Antibody Fv design against a Zixibacteria HMA domain

A lysine on a loop of the target, just ahead of a Cys-Pro-Glu-Cys motif, lay at the center of the binding site. The target was an HMA domain-containing protein from a candidate division Zixibacteria bacterium, and the binder was an antibody Fv. All structures, and all gains, losses and ties, were computed rather than measured.

Target sequence: MKRLKITGMKCPECAQTIKNSLEKVDGVDSALVDLDKDEATIMFEGSGPNDEALITAVKDSGYTADVITPTSKK

Starting design: VH: QVQLQQSGPGLVKPSQTLSLTCAISGDSISNTWAGWNWIRQSPSRGLEWLGRILPHKKNGNDYALSVKSRITINPDTSKNQFSLQLNSVTPEDTAVYYCARENASLRNAIDIWGQGTLVTVSS VL: DIQMTQSPSSLSASVGDRVTITCRASQTVSKFLAWYQQKPGKAPKLLIYAASSLQSGVPSRFSGSGSGTDFTLTISSLQPEDFATYYCQQGLDDTTFGQGTKVEIK

The predicted pose of the binder on its target:
């Protein structure tokens, strides 16, 4: 899966709009958009969607996104 | 229709706490599309955002870095009001203070402003 | 922290002139950009939201354009009642205002 940091999302309807846009991107199975965390989680199989395509989809819906690198450990 | 009515003292002594209240009519403080803001204006700094609460969002409070250590904004849902407290004021905190509604459906523009309260910080 | 820089700081124009005011953000604010008019002794009044959408009750001579970092407010034919100070505001995450543009009628 991939995670995005979403900026500008402040209401439940905003989150639904972003979810709809993300789910139209090739390679995305589903998106979970969490208003309280300002994050989207992208579910996919295989190599998955292109990062720039995800960022563009959020931008086209009128918000901004950055891909979160999943390095945390410890 | 929607109105924000401010109240609170206009004169505060240095080192004390500035306290203002904003009463909401024609809307609910729990509106999931709204953010409730305090903004001040002075000749030297222009319009300066102080902070915002989003009662419908976990961790929805956000404060300007310049005042973050001194500011509190609290909702009072039973009275349909929200408040500003700014601690340890100095004469540089002299300004007209506005409460304001931010509207998420308008890309977070401020669509409703209170009438403004001149607060003077002086001994 | 996103800085908003308006240009010019003030201008003088005649009734009927086309007036443009610019606002530049230090980083992208997408379309989270609004324009306000403020007359002395009054609270600001919303003119334009989402960079280019006209607020209800605002005369059509006001228009906004731009996205990302560069934005423009245009008054197509300046009227005597347009004497005021104009502010841009970004609302992407926190909120920042431009320093204002004072429009004086000759």
């Amino acid at each position: 899966m991939k995670r995005l940091k979403i900026t500008g999302m402040k209401c439940p309807e905003c989150a639904q709009t972003i979810k709809n846009s993300l789910e139209k991107v090739d390679g995305v199975d589903s998106a979970l958009v969490d208003l309280d965390k300002d994050e989207a989680t992208i579910m996919f199989e295989g190599s998955g969607p292109n990062d720039e395509a995800l960022i563009t989809a959020v931008k086209d819906s009128g918000y901004t996104a950055d891909v979160i690198t999943p390095t945390s450990k410890k | 229709q929607v109105q924000l009515q401010q109240s609170g003292p206009g004169l505060v002594k240095p080192s004390q706490t500035l306290s203002l209240t904003c009463a909401i009519s024609g809307d609910s403080i729990s509106n999931t599309w709204a953010g409730w803001n305090w903004i001040r204006q002075s000749p030297s700094r222009g319009l300066e955002w102080l902070g915002r609460i989003l009662p419908h969002k976990k961790n929805g409070n956000d404060y300007a870095l310049s005042v973050k250590s001194r500011i509190t904004i609290n909702p009072d849902t039973s009275k349909n009001q929200f408040s500003l407290q700014l601690n340890s004021v100095t004469p540089e905190d002299t300004a007209v203070y506005y409460c304001a509604r931010e509207n998420a459906s308008l890309r977070n523009a401020i669509d409703i402003w209170g009438q403004g309260t001149l607060v003077t910080v002086s001994s | 922290d996103i800085q908003m820089t308006q240009s010019p700081s003030s201008l003088s124009a005649s009734v009927g002139d086309r007036v443009t005011i610019t606002c530049r953000a230090s980083q992208t604010v997408s379309k989270f950009l609004a324009w306000y008019q403020q007359k002395p002794g009054k609270a600001p009044k919303l003119l334009i939201y989402a960079a280019s959408s006209l607020q209800s009750g605002v005369p059509s001579r006001f228009s906004g354009s731009g996205s990302g970092t560069d934005f423009t407010l245009t008054i197509s034919s300046l009227q005597p009642e347009d004497f005021a100070t104009y502010y841009c505001q970004q609302g992407l995450d926190d909120t920042t205002f431009g320093q204002g543009t004072k429009v004086e009628i000759k």

Binder residues carry HC (heavy chain) or LC (light chain), and residues without a prefix are the target's. Numbering runs sequentially along each chain, not by an antibody scheme. At the start, the central lysine, K10, formed a salt bridge with HC E102 and took backbone hydrogen bonds from HC H56 and LC D93.

1. The first candidate combined HC R107G and LC L92F. HC R107, in CDR-H3, had hydrogen-bonded to Y63 and the S61 backbone, while LC L92, in CDR-L3, lay against T7 and shared a backbone hydrogen bond with G8. Predicted affinity decreased. No reliable pose emerged, so neither change could be singled out.

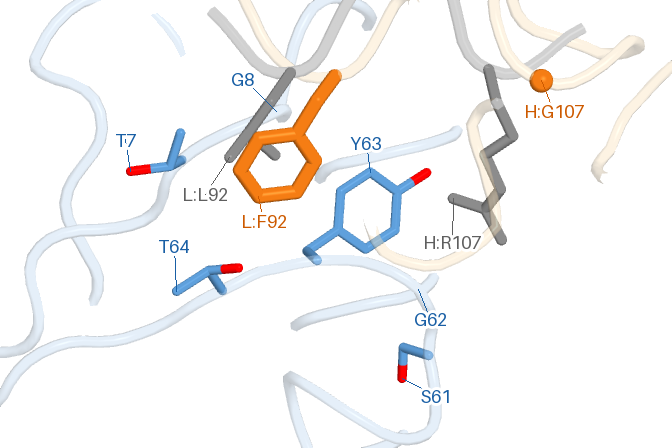
HC R107G and LC L92F near T7, G8 and S61 to T64, with old side chains gray, new ones orange and target residues blue. Dashes in these pictures mark polar contacts in a single prediction; only those that persist from model to model count as bonds in the text.

2. LC L92G removed the side chain that rested on T7. The modelled interaction stayed about as strong. The glycine backbone hydrogen-bonded to K10 and LC D93 reached the G8 backbone, while HC K57 left L35. The new bonds may have offset the lost packing.

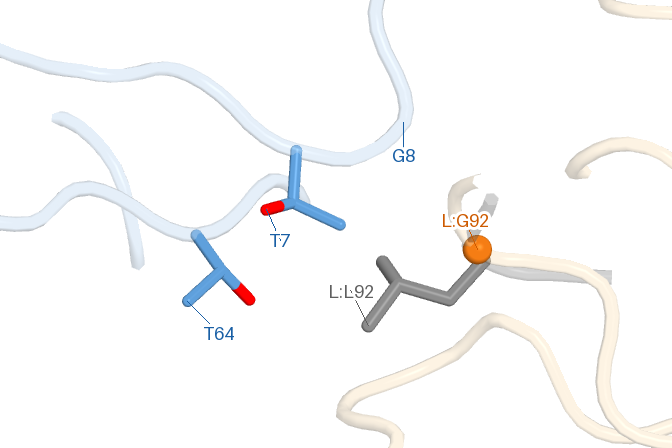
LC L92G beside T7, G8 and T64.

3. LC F32L was paired with LC G91L. The CDR-L1 phenylalanine had covered G8 and Y63, and the CDR-L3 glycine only grazed K10. The result was a large predicted loss, with no dependable pose. A leucine replacing glycine might have crowded the loop, but the two effects could not be separated.

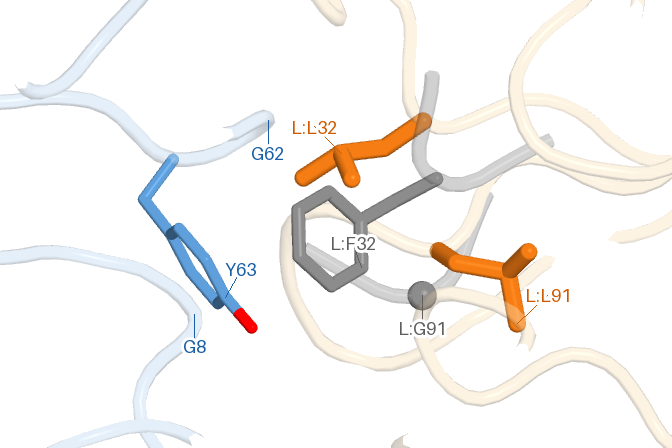
LC F32L and LC G91L with G8, G62 and Y63.

4. HC R107M replaced the arginine that bonded to S61 and Y63 and leaned on the tyrosine. Predicted affinity was essentially unchanged. Methionine gave up the hydrogen bonds and settled against G62, suggesting that a long, flexible nonpolar chain could stand in for them.

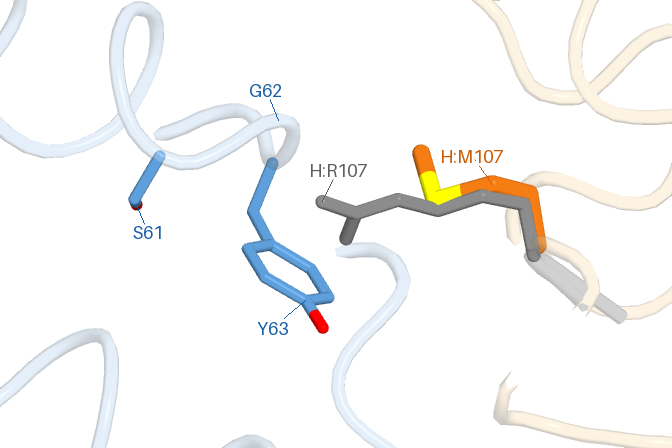
HC R107M next to S61, G62 and Y63.

5. HC A34L enlarged a CDR-H1 residue that had no steady contact with the target. This candidate was predicted to bind more tightly and became the running best. The leucine made no steady contact either, but HC W33 now lay against C11 and HC R107 gained a bond to the G62 backbone. The effect was probably indirect, through the positioning of the loops.

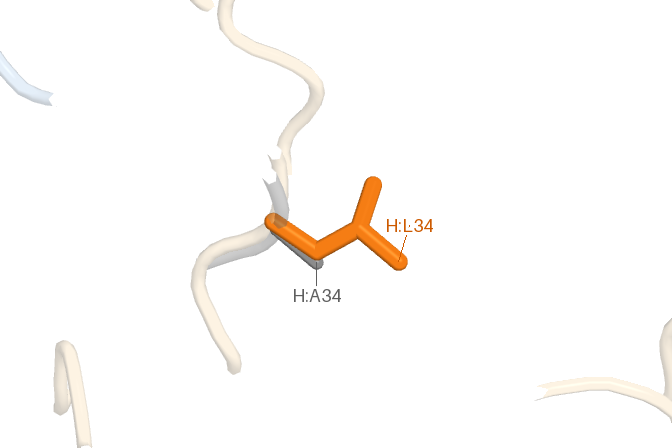
HC A34L, with no target residue close enough to be drawn.

6. HC R107L was tried on that background, where the arginine touched G62 and Y63 and hydrogen-bonded along S61 to Y63. The modelled interaction got weaker. Leucine held no steady contact, perhaps because its shorter, branched chain lacked the reach of arginine or methionine.

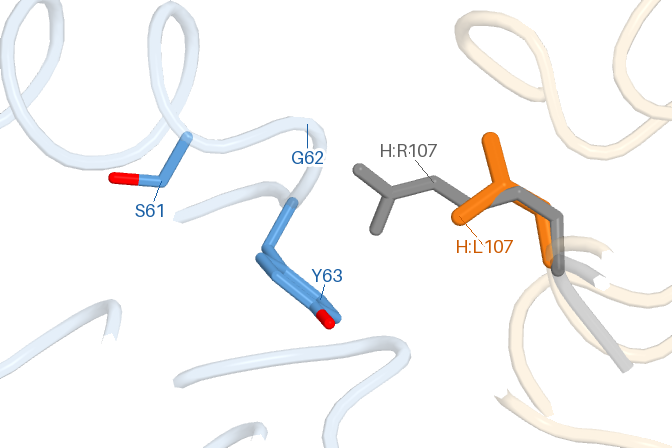
HC R107L facing S61, G62 and Y63.

7. HC T32Q lengthened the CDR-H1 residue that sat against P12. The change was expected to hurt. Glutamine still touched P12, and the contacts did not explain the difference.

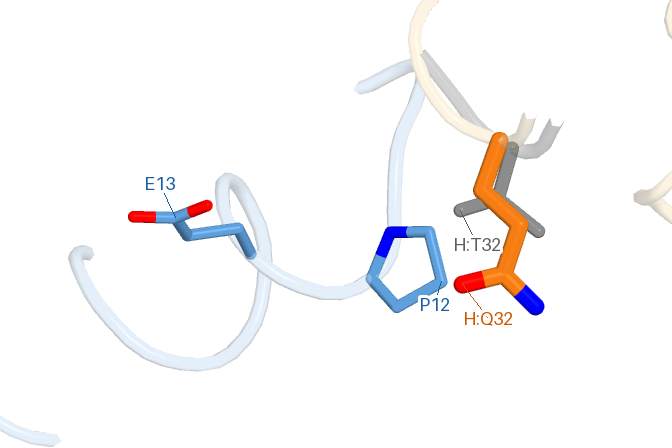
HC T32Q near P12 and E13.

8. HC W33F and HC N108K went in together. The tryptophan had rested on C11 and E13, and the CDR-H3 asparagine on K10. Predicted affinity fell sharply, and the pose became uncertain. A new positive charge beside K10 was a plausible cause, though this pair alone could not establish it.

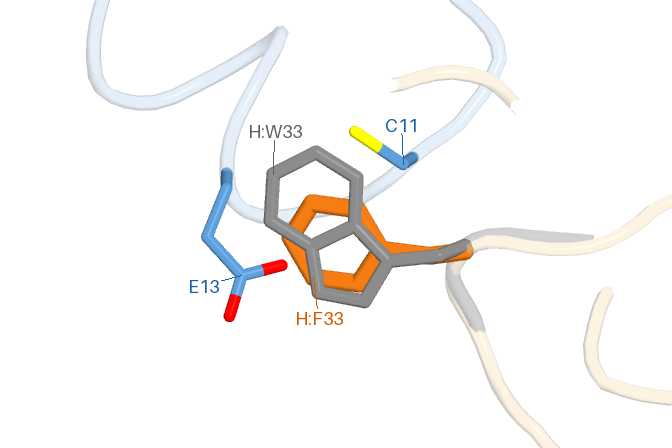
HC W33F with C11 and E13, the variant overlaid on the earlier design's pose.

9. This candidate carried HC H56F and LC S30W. The CDR-H2 histidine had hydrogen-bonded to the K10 backbone, while the CDR-L1 serine only brushed G62 and T64. It was predicted to bind much more weakly. The phenylalanine spread over K10, C11, P12 and L35, and the tryptophan met K59 and T64. The extra contact apparently failed to make up for the lost hydrogen bond or the added bulk, with neither change isolated.

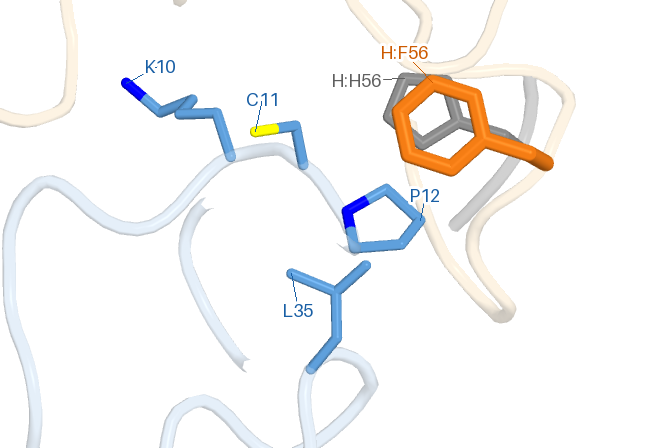
HC H56F among K10, C11, P12 and L35.

10. HC L54Y put a ring in place of the CDR-H2 leucine lying along K10. It was expected neither to help nor to hurt, and was not kept. Tyrosine maintained that contact, while HC K57 lost its packing against D36 and HC N108 slipped off K10.

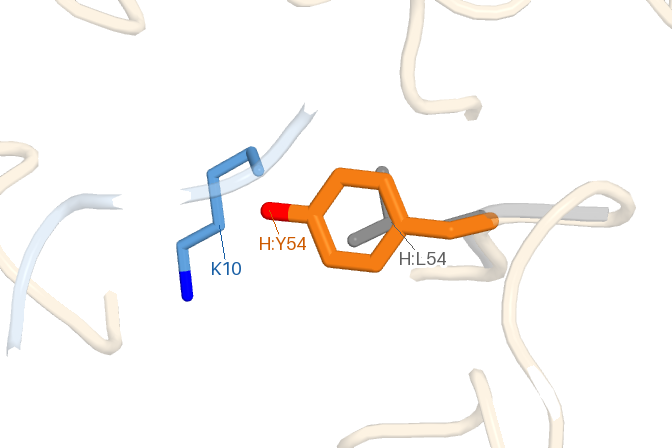
HC L54Y alongside K10.

11. HC T32A and HC N108D altered residues touching P12 and K10, respectively. The modelled interaction got far weaker. Alanine stayed on P12, aspartate formed a salt bridge with K10, and a backbone hydrogen bond to K10 passed from LC D93 to LC L92. These contacts offered no clear explanation, but an added salt bridge was evidently no guarantee of a predicted gain.

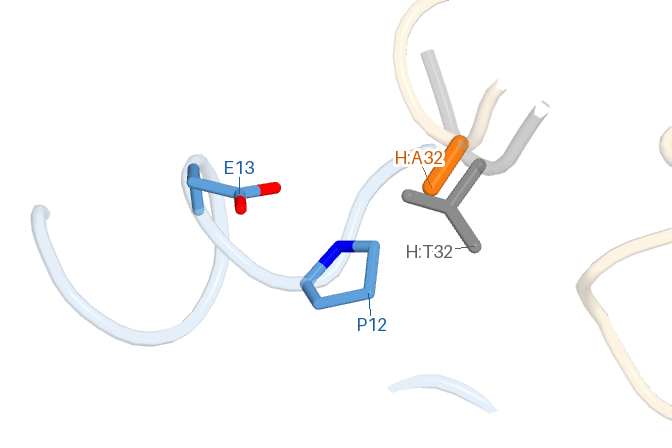
HC T32A near P12 and E13.

12. HC W33F, on its own, shrank the ring over C11 and E13. Predicted affinity held about level, and the running best stood. Phenylalanine kept both contacts, so the smaller ring seemed sufficient. That pointed to HC N108K, alone or in combination, as the trouble in candidate 8.

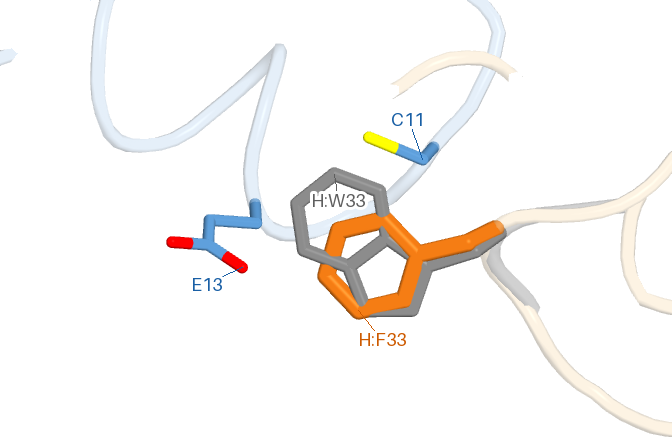
HC W33F against C11 and E13.

13. HC R107M and LC L92G were combined, replacing the arginine along S61 to Y63 and the leucine at T7 and G8. The pair gave a predicted gain and joined HC A34L in the running best. Methionine touched G62, and the glycine backbone bonded to K10. HC N108 and LC D93 both gained hydrogen bonds to the G8 backbone, and LC D93 formed a salt bridge with K5. Each change had been neutral in the starting design, so the benefit may have depended on their pairing, on HC A34L, or on both.

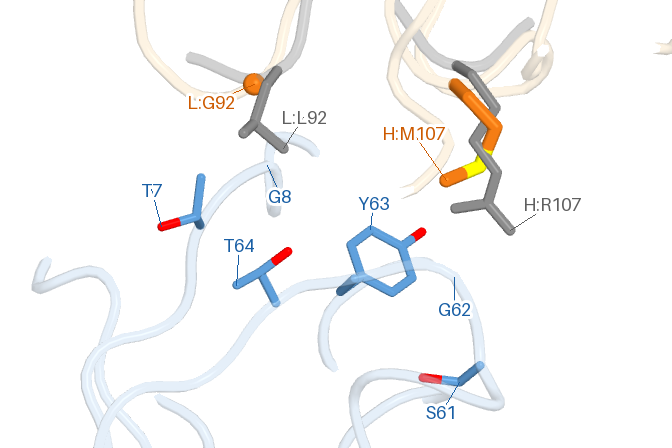
HC R107M and LC L92G with T7, G8 and S61 to T64.

14. LC S30R replaced a serine that skimmed G62, Y63 and T64. Predicted affinity went down. Arginine lay against K59 and bonded to its backbone, but repulsion between the two positive charges probably outweighed this.

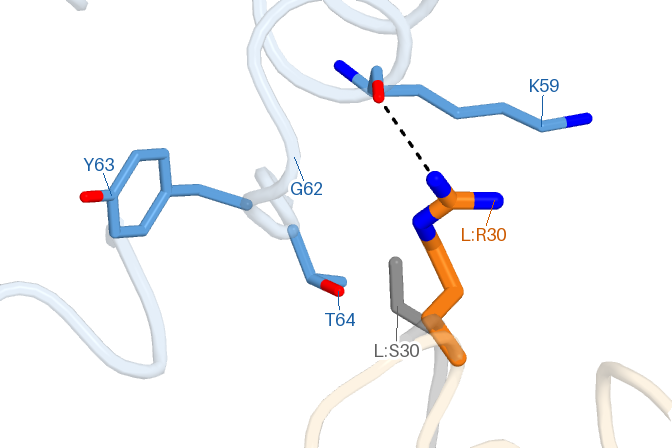
LC S30R near K59, G62, Y63 and T64.

15. LC F32L, this time alone, trimmed the residue covering T7, G8 and Y63. The change was expected to help and was carried forward. Leucine retained only Y63, but LC S30 now met G62 and Y63 and hydrogen-bonded to the K59 backbone. The smaller side chain likely let CDR-L1 sit closer. This cast suspicion on LC G91L in candidate 3, although the background differed.

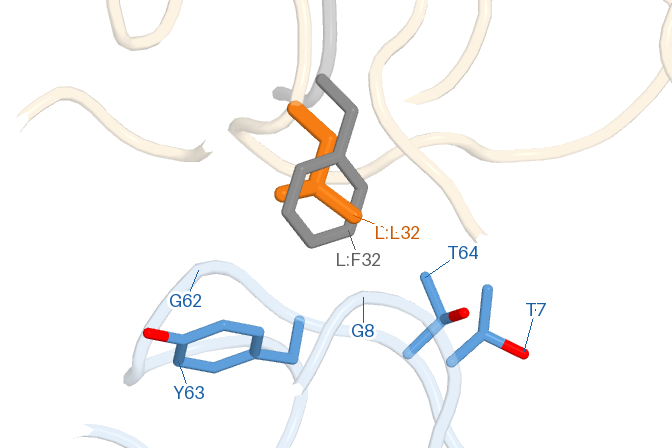
LC F32L beside T7, G8, G62, Y63 and T64.

16. LC L32S swapped the leucine on Y63 for a small polar residue. A large predicted loss followed. Serine scarcely reached G62, and LC S30 lost its hold on K59, G62 and Y63, despite new contacts elsewhere with K10 and L35. Some nonpolar bulk against Y63 seemed necessary to anchor the loop.

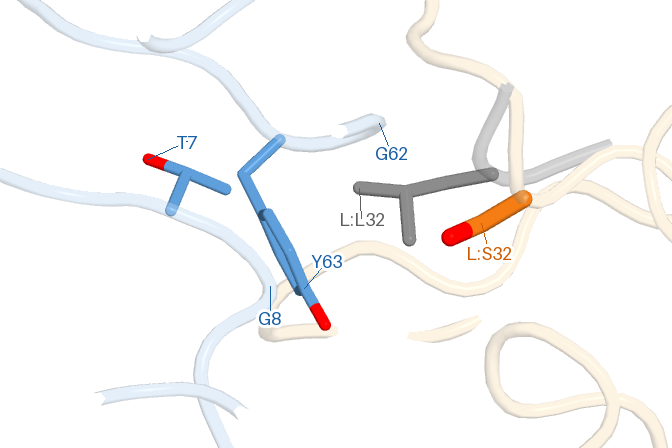
LC L32S with T7, G8, G62 and Y63.

The best design overall was candidate 15, carrying HC A34L, HC R107M, LC F32L and LC L92G. It had a confidently modelled interface and was predicted to bind far more tightly than the start.

Final design: VH: QVQLQQSGPGLVKPSQTLSLTCAISGDSISNTWLGWNWIRQSPSRGLEWLGRILPHKKNGNDYALSVKSRITINPDTSKNQFSLQLNSVTPEDTAVYYCARENASLMNAIDIWGQGTLVTVSS VL: DIQMTQSPSSLSASVGDRVTITCRASQTVSKLLAWYQQKPGKAPKLLIYAASSLQSGVPSRFSGSGSGTDFTLTISSLQPEDFATYYCQQGGDDTTFGQGTKVEIK

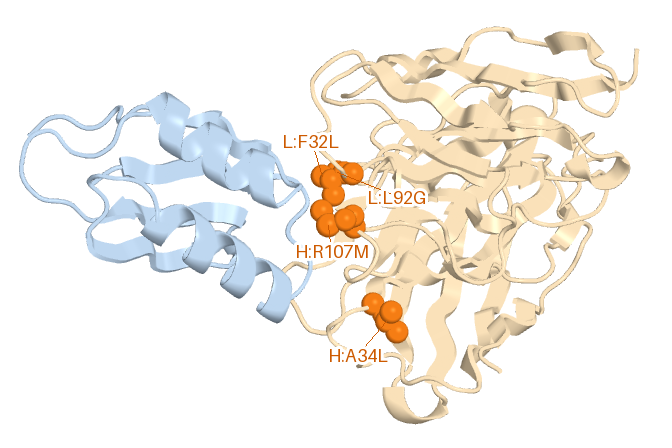
The whole final complex, with the target pale blue, the binder pale orange and side chains that differ from the start as orange spheres.

The predictions favored surrounding K10 with an acid at HC E102, a nonpolar contact at HC L54 and hydrogen bonds from HC H56 and the LC G92 backbone. Nearby, they favored threonine at HC 32 against P12, an aromatic ring at HC 33 over C11 and E13, and leucine at HC 34 away from the target. HC K57 paired with D38 and HC K58 held D36, while LC D93 paired with K5 and joined HC N108 in bonding to G8.

At G62 and Y63, the predictions favored flexible methionine at HC 107, mid-sized nonpolar leucine at LC 32 and a small serine at LC 30 bonding to the target backbone. They argued against leucine at HC 107, glutamine at HC 32, serine at LC 32 and a positive charge facing K59. With less certainty, since these were tried only in pairs, they also disfavored either charge at HC 108 and added bulk at HC 56, LC 30 or LC 91.